# Substitutions in a minibinder directed at TsaE

A phenylalanine on a surface loop marks the site studied here on TsaE, a bacterial protein of tRNA threonylcarbamoyladenosine biosynthesis. All structures and binding outcomes below were computed, and none was measured.

The target sequence was MSSEGNITVIESFSADDTHALGVTLGQQAKPGDVCTLVGDLGVGKTVLTQGIAEGLGITEPINSPTFTIVQVYEEGRLPFYHFDVYRIGDIEEMDEIGYEDYFYGDGLTMIEWANLIEEILPKKRKEITIEKDLEKGFDYRKITIKEVL

The 73-residue starting binder was QNYTPAQRRIIRDFIDDFYDFLIDNGEYEAAEELQRLKEMLERGDPNFEAEMNAFLERHEDLNDDYRIWFRNQ

Predicted starting complex, target first:
């Protein structure tokens, strides 16, 4: 069931560093990959996500789907299913959205606020956490990638 | 533009909640902009999504405040 959770820690010292990590993740993404993205407002989630989209070859603007729950981008080498679930108050709303077609589809799924829908998350996923540490500088971010199996 | 019925309901609820939040916080000009966006949604205006995204970008601080408020309900 649960196996060893590989944990990778990457230090970022600028928005450019965070974006470049995103590009790498997008280039490495495989069909059916699911990632969750955790971090406070303003921590750099959007910068990372824009990098991921670029790594997939997406040139259209990436906008948080704060009011649509999911936004689909089909321009790149994989479909990109970007979720923001903070408005989900009832898990059955996810069923009405048809989340299974995305979570278990052939694209890369990225989920913001995933803790709100923990019970329906795929068991196999990556959890990406972005944290500040002001002792290391205003622009510093600690980015932790935990593989959940 | 091609929202499912579920997405359309979720969008309406978001707009209504955000509008009430803006009114309660004295942000009447932003609330008026949002009401115009709701009218665009209801008539199926093809520019709704672009205009809604632009609104959220112009009022990023208000949207952030709303999201914090929403989580604390």
């Amino acid at each position: 069931m649960s196996s060893e959770g590989n944990i990778t820690v990457i230090e970022s010292f600028s928005a450019d560093d965070t974006h470049a990590l995103g590009v790498t993740l997008g280039q490495q993404a495989k069909p059916g990959d699911v990632c969750t993205l955790v971090g406070d407002l303003g921590v750099g989630k959007t910068v990372l996500t824009q990098g991921i989209a670029e790594g997939l070859g997406i040139t259209e603007p990436i906008n948080s789907p704060t009011f649509t729950i999911v936004q689909v981008y089909e321009e790149g080498r994989l479909p990109f299913y970007h979720f923001d679930v903070y408005r989900i108050g009832d898990i059955e709303e996810m069923d009405e959205i048809g989340y299974e077609d995305y979570f278990y589809g052939d694209g890369l799924t990225m989920i913001e606020w995933a803790n709100l829908i923990e019970e329906i998350l795929p068991k196999k996923r990556k959890e990406i956490t972005i944290e500040k540490d002001l002792e290391k500088g205003f622009d510093y971010r600690k980015i932790t990638i935990k593989e959940v199996l | 533009q091609n929202y499912t019925p579920a997405q359309r309901r979720i969008i309406r609820d978001f707009i209504d909640d955000f509008y009430d939040f803006l009114i309660d916080n004295g942000e009447y000009e932003a609330a008026e902009e949002l009401q115009r966006l709701k009218e665009m949604l209801e008539r199926g205006d093809p520019n709704f999504e672009a205009e809604m995204n632009a609104f959220l970008e112009r009022h990023e601080d208000l949207n952030d405040d709303y999201r914090i408020w929403f989580r604390n309900q």

Binder helices 1 and 3 enclosed that phenylalanine, target Phe67. Helix 4 lay along target Leu41 and Tyr86, while target Arg87 met both helices 1 and 4. Each mutant was made from the running best, initially the starting binder, and compared with it.

## Arg71 to Leu

With Arg71 to Leu in binder helix 4, predicted binding improved greatly. The arginine had made no lasting contact with the target, whereas leucine rested against target Tyr86 and Trp113. A compact, nonpolar side chain probably suited these aromatic surfaces better than a flexible, charged one. This mutant became the running best.

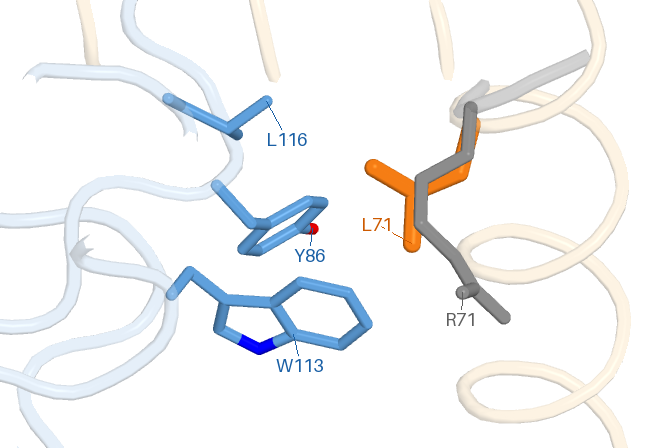
Arg71 to Leu beside target Tyr86, Trp113 and Leu116, with the old side chain gray, the new one orange and target residues blue. Throughout, dashed lines are the polar contacts of just the one model drawn; the discussion ignores those that don't recur across predictions.

## Ile11 to Pro

Ile11 to Pro in binder helix 1 was predicted to be strongly destabilizing for binding and was discarded. Isoleucine had lain against target Phe67 and Thr68, but the mutant could not be placed reliably. Proline lacks the amide hydrogen that a helix needs, so it may have distorted the backbone as well as removing hydrophobic contact.

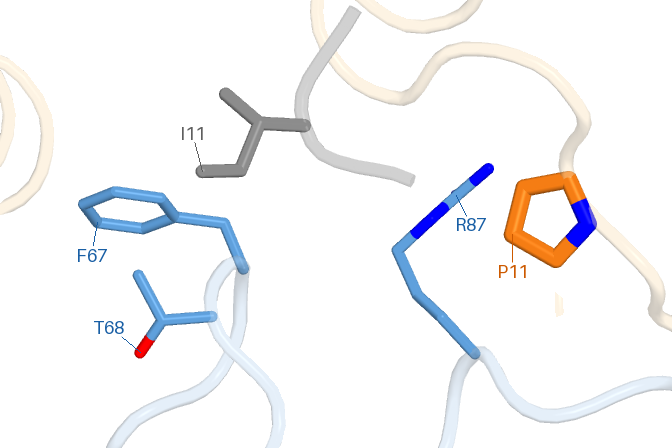
Ile11 to Pro, overlaid on the earlier pose, near target Phe67, Thr68 and Arg87.

## Leu71 to Phe

The modelled interaction suffered badly when binder Leu71 was changed to Phe. The ring kept the contacts with target Tyr86 and Trp113 and also reached target Leu116, so the contacts alone did not explain the loss. A larger, rigid side chain may have fitted less well. Leucine was retained.

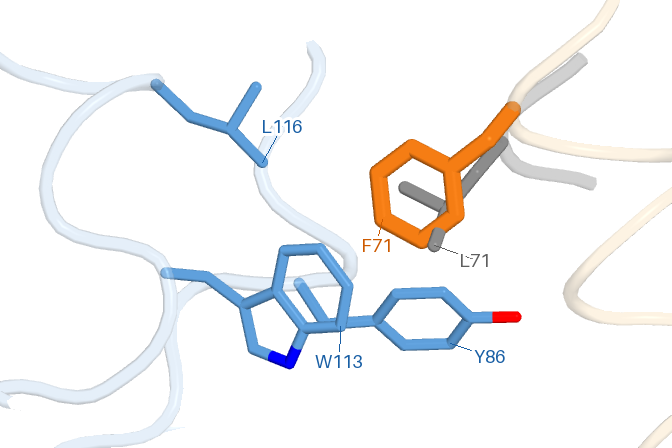
Leu71 to Phe with target Tyr86, Trp113 and Leu116.

## Asp17 to Trp

The Asp17 to Trp mutant, altered in binder helix 1, was expected to bind far less strongly than the running best and was set aside. Aspartate had formed a salt bridge with target Arg87; with tryptophan, the binder's position became uncertain. Added bulk beside the arginine, perhaps with the loss of charge, could have been responsible.

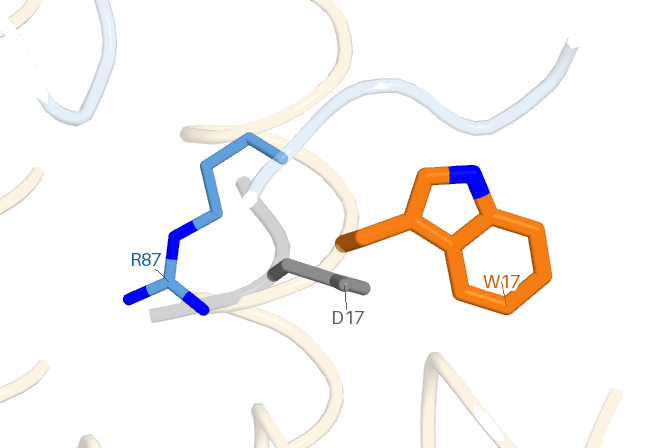
Asp17 to Trp near target Arg87.

## Gln7 to Glu

Gln7 to Glu in helix 1 gave an impaired binder in the prediction and was not kept. Glutamine had formed a hydrogen bond to the backbone of target Thr68, while glutamate found no consistent partner. The carboxylate is similar in size but cannot donate a hydrogen bond, and its charge may have been unwelcome here.

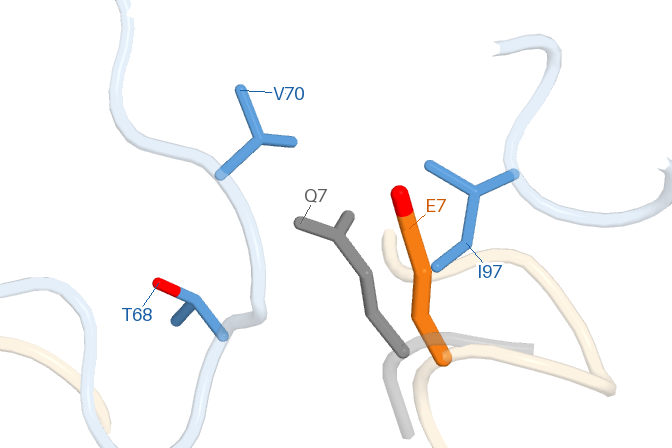
Gln7 to Glu with target Thr68, Val70 and Ile97.

## Gln7 to Ile, Asn53 to Tyr and Glu57 to Asp

With Gln7 to Ile, Asn53 to Tyr and Glu57 to Asp in the binder, computed binding improved. Ile7 exchanged the backbone hydrogen bond for nonpolar contact with target Thr68 and Ile97. In helix 3, Asn53 had touched target Phe67; tyrosine kept that contact, added target Asn63 and Ser64, and formed hydrogen bonds to the Ser64 backbone and target Gln71. Nearby, Asp57 lost the glutamate's marginal contact with target Asn63.

Broader surface coverage plausibly helped, although no single substitution could be credited. All three entered the running best.

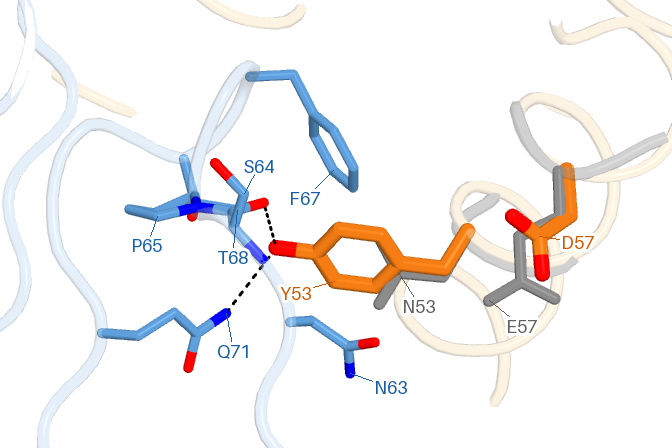
Asn53 to Tyr and Glu57 to Asp, with target Asn63, Ser64, Phe67 and Gln71.

## Glu49 to His

Glu49 to His in binder helix 3 was predicted to destabilize the complex, and glutamate stayed. Both residues formed a hydrogen bond to target Gln71, but in the mutant binder Tyr53 lost its own bond to that glutamine. The imidazole ring may have disturbed the local geometry.

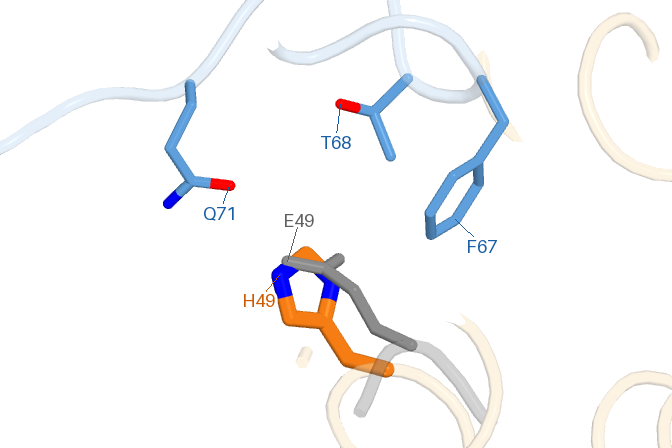
Glu49 to His with target Phe67, Thr68 and Gln71.

## Phe70 to Leu

The predicted interaction suffered severely from Phe70 to Leu in binder helix 4, which was rejected. Phenylalanine had lain against target Tyr86 and Arg87, whereas leucine only grazed the arginine. Contacts also shifted along helix 1, and both hydrogen bonds to target Gln71 disappeared. A flat ring probably covered Tyr86 and Arg87 in a way that a branched chain could not.

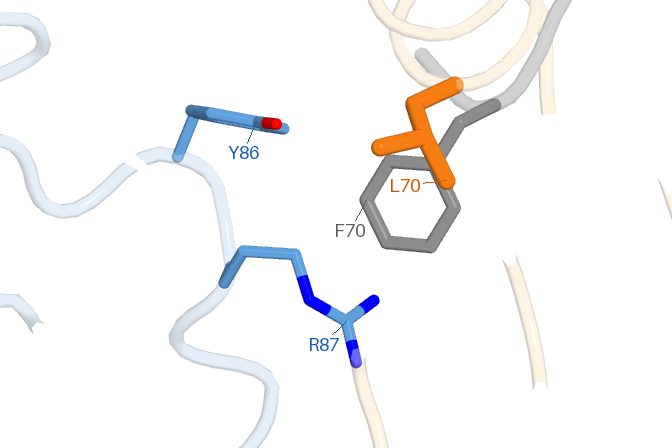
Phe70 to Leu beside target Tyr86 and Arg87.

## Phe14 to Tyr, Tyr66 to Arg and Arg67 to Met

The mutant combining Phe14 to Tyr, Tyr66 to Arg and Arg67 to Met was expected to bind much less strongly than the running best and was dropped. Binder Phe14 in helix 1 had touched target Phe67 and Arg87. In helix 4, Tyr66 had formed a hydrogen bond to target Arg87, and Arg67 had paired with target Asp84 while lying against Tyr86.

No dependable arrangement emerged for the mutant. A buried hydroxyl, repulsion between arginines or the missing salt bridge could each have contributed.

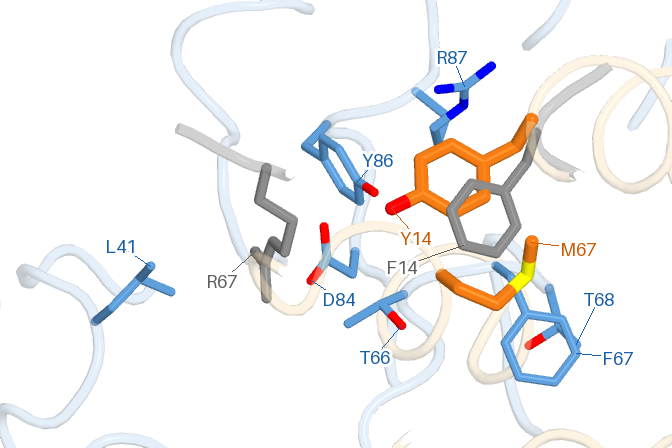
Phe14 to Tyr and Arg67 to Met, overlaid on the earlier pose, with target Phe67, Asp84, Tyr86 and Arg87.

## Phe70 to Tyr

Phe70 to Tyr yielded a poorer binder by computation and was not adopted. The ring still met target Tyr86 and Arg87, consistent with a milder penalty than that of leucine. However, both hydrogen bonds to target Gln71 and the salt bridge to target Asp84 were lost, suggesting that accommodating the hydroxyl shifted the binder.

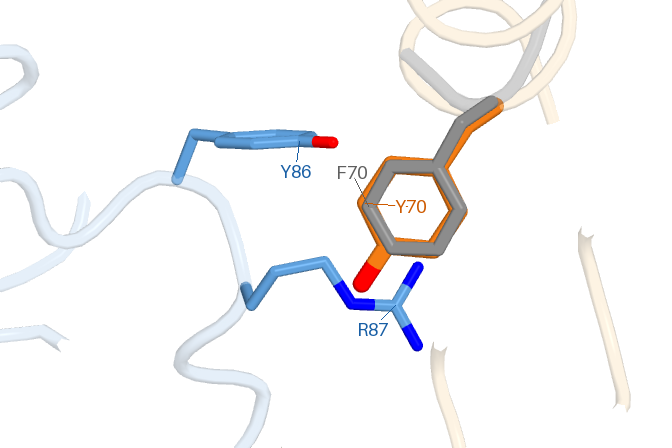
Phe70 to Tyr beside target Tyr86 and Arg87.

## Met52 to Phe, Arg67 to Ala and Phe70 to Val

With Met52 to Phe, Arg67 to Ala and Phe70 to Val in the binder, predicted binding weakened sharply, and none was carried forward. Met52 in helix 3 had touched target Phe67, while the other two had engaged target Asp84, Tyr86 and Arg87. The mutant gave no trustworthy model of the complex. Shortening two helix 4 side chains probably removed support, and the new ring may have crowded target Phe67, but these effects could not be separated.

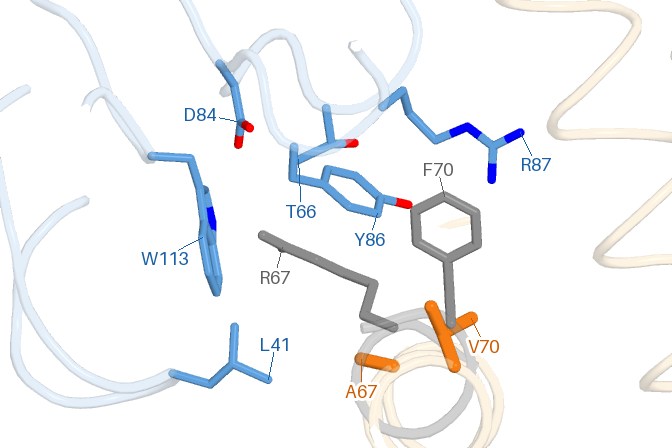
Arg67 to Ala and Phe70 to Val, overlaid on the earlier pose, with target Asp84, Tyr86 and Arg87.

## Ala6 to Val, Ile7 to Arg and Phe70 to Tyr

Ala6 to Val, Ile7 to Arg and Phe70 to Tyr together destabilized binding in the model and were discarded. In binder helix 1, Val6 added target Glu93 to the alanine's contact with Glu96, and Arg7 traded contact with target Thr68 and Ile97 for a hydrogen bond to the Thr68 backbone. Tyr70 remained against target Tyr86 and Arg87. Binder Tyr53 gained a bond to target Thr68 but lost one to Ser64. Since Tyr70 had been unfavorable alone, the other substitutions were not necessarily harmful.

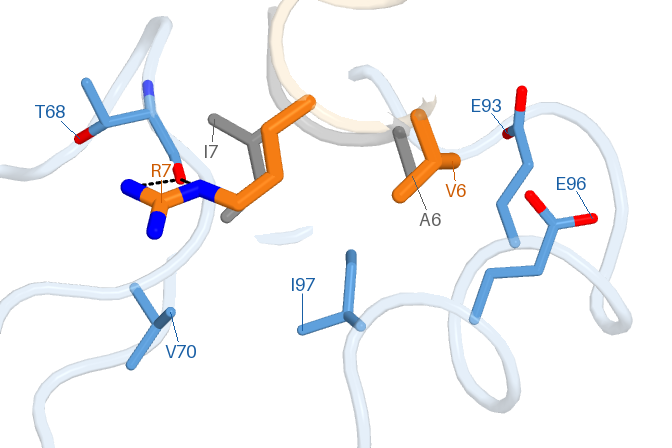
Ile7 to Arg and Ala6 to Val with target Thr68, Glu93, Glu96 and Ile97.

## Tyr66 to Phe

The computed interaction suffered when Tyr66 in binder helix 4 became Phe, so tyrosine was kept. Without the hydroxyl, the hydrogen bond to target Arg87 vanished and the ring only brushed target Tyr86 and Arg87. A backbone hydrogen bond gained between binder Asp13 and the same arginine apparently did not compensate.

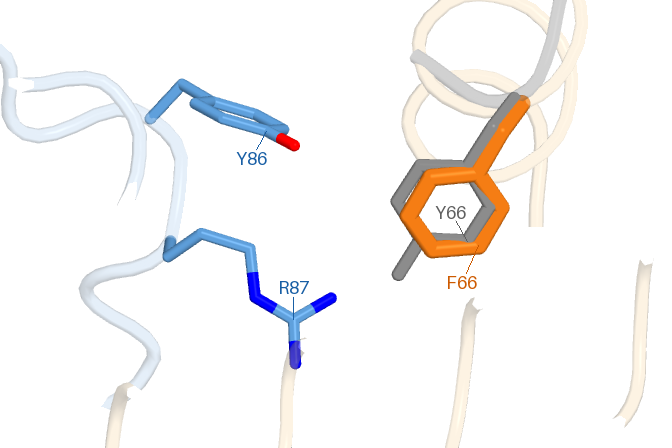
Tyr66 to Phe near target Tyr86 and Arg87.

## Leu71 to Arg

The Leu71 to Arg mutant was predicted to bind far less strongly than the running best, and leucine remained. This time the binder's arginine formed hydrogen bonds to the backbone of target Tyr86 and Ile88 and touched Tyr86 and Leu116. Contact with target Trp113 was lost, however, as were both bonds to target Gln71. The new polar contacts seemed a poor exchange for the fit of leucine.

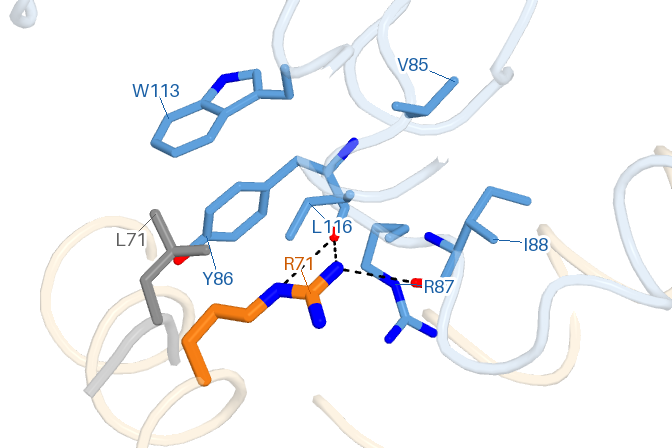
Leu71 to Arg with target Tyr86, Ile88, Trp113 and Leu116.

## Tyr53 to Phe

Tyr53 to Phe in helix 3 produced an improved binder in the prediction and became the running best. Phenylalanine gave up the hydrogen bonds to target Ser64 and Gln71 but lay against target Asn63, Phe67 and Gln71. The ring therefore seemed to matter more than the hydroxyl, whose bonds may not have repaid the cost of shedding water. Binder Tyr3 left target Thr68, and the salt bridge from binder Asp17 to target Arg87 also lapsed, suggesting that it was dispensable.

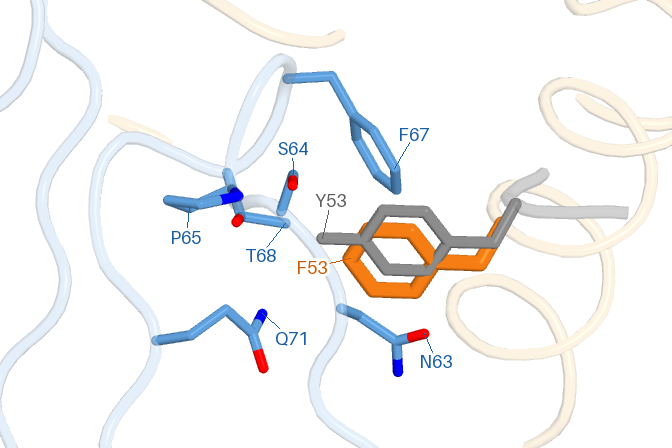
Tyr53 to Phe with target Asn63, Ser64, Phe67 and Gln71.

## Asn63 to Asp

With Asn63 to Asp in binder helix 4, modelled binding weakened greatly, and the substitution was rejected. The asparagine had made only glancing contact with target Thr66, yet the mutant could not be positioned with any certainty. So slight a contact did not explain the result, although the new negative charge may have been poorly tolerated.

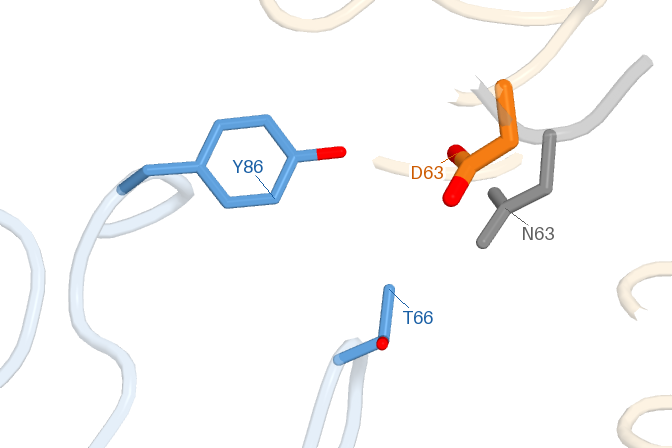
Asn63 to Asp near target Thr66 and Tyr86.

## The final design and the preferences of TsaE

The best design overall carried Gln7 to Ile, Asn53 to Phe, Glu57 to Asp and Arg71 to Leu. Its interface was modelled with confidence, and it was predicted to bind far better than the starting binder.

Its sequence was QNYTPAIRRIIRDFIDDFYDFLIDNGEYEAAEELQRLKEMLERGDPNFEAEMFAFLDRHEDLNDDYRIWFLNQ

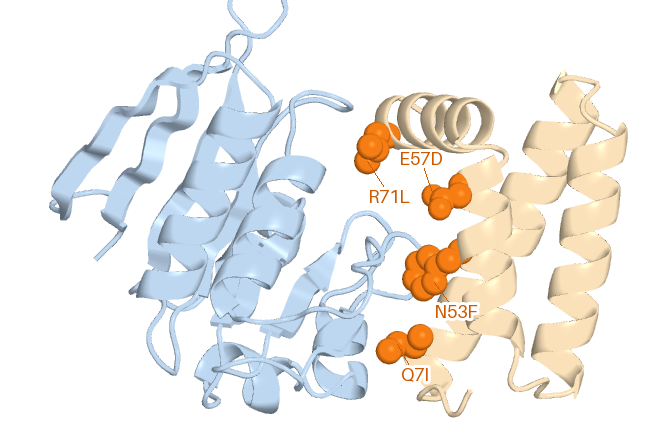
The final complex, with the target pale blue, the binder pale orange and side chains that differ from the start as orange spheres.

The predictions favored a nonpolar enclosure for target Phe67, built from binder Ile11, Phe14, Phe48, Met52, Phe53 and Leu56, with Ile7 reaching target Ile97. Around target Tyr86, Arg87 and Trp113, they favored an unsubstituted aromatic ring at binder position 70 and a medium-sized aliphatic side chain at 71. Polar groups were preferred at particular points: the hydroxyl of binder Tyr66 for target Arg87, and binder Glu49 for target Gln71. Salt bridges from binder Arg9 to target Glu93 and Glu96, and from binder Arg67 to target Asp84, were also present, though never tested by a single substitution.

The predictions disfavored proline at binder position 11, tryptophan at 17, an acidic residue at 7 or 63, an added hydroxyl at 53 or 70, and either arginine or phenylalanine at 71. Overall, they favored side chains of the right shape over those that merely added contacts or hydrogen bonds.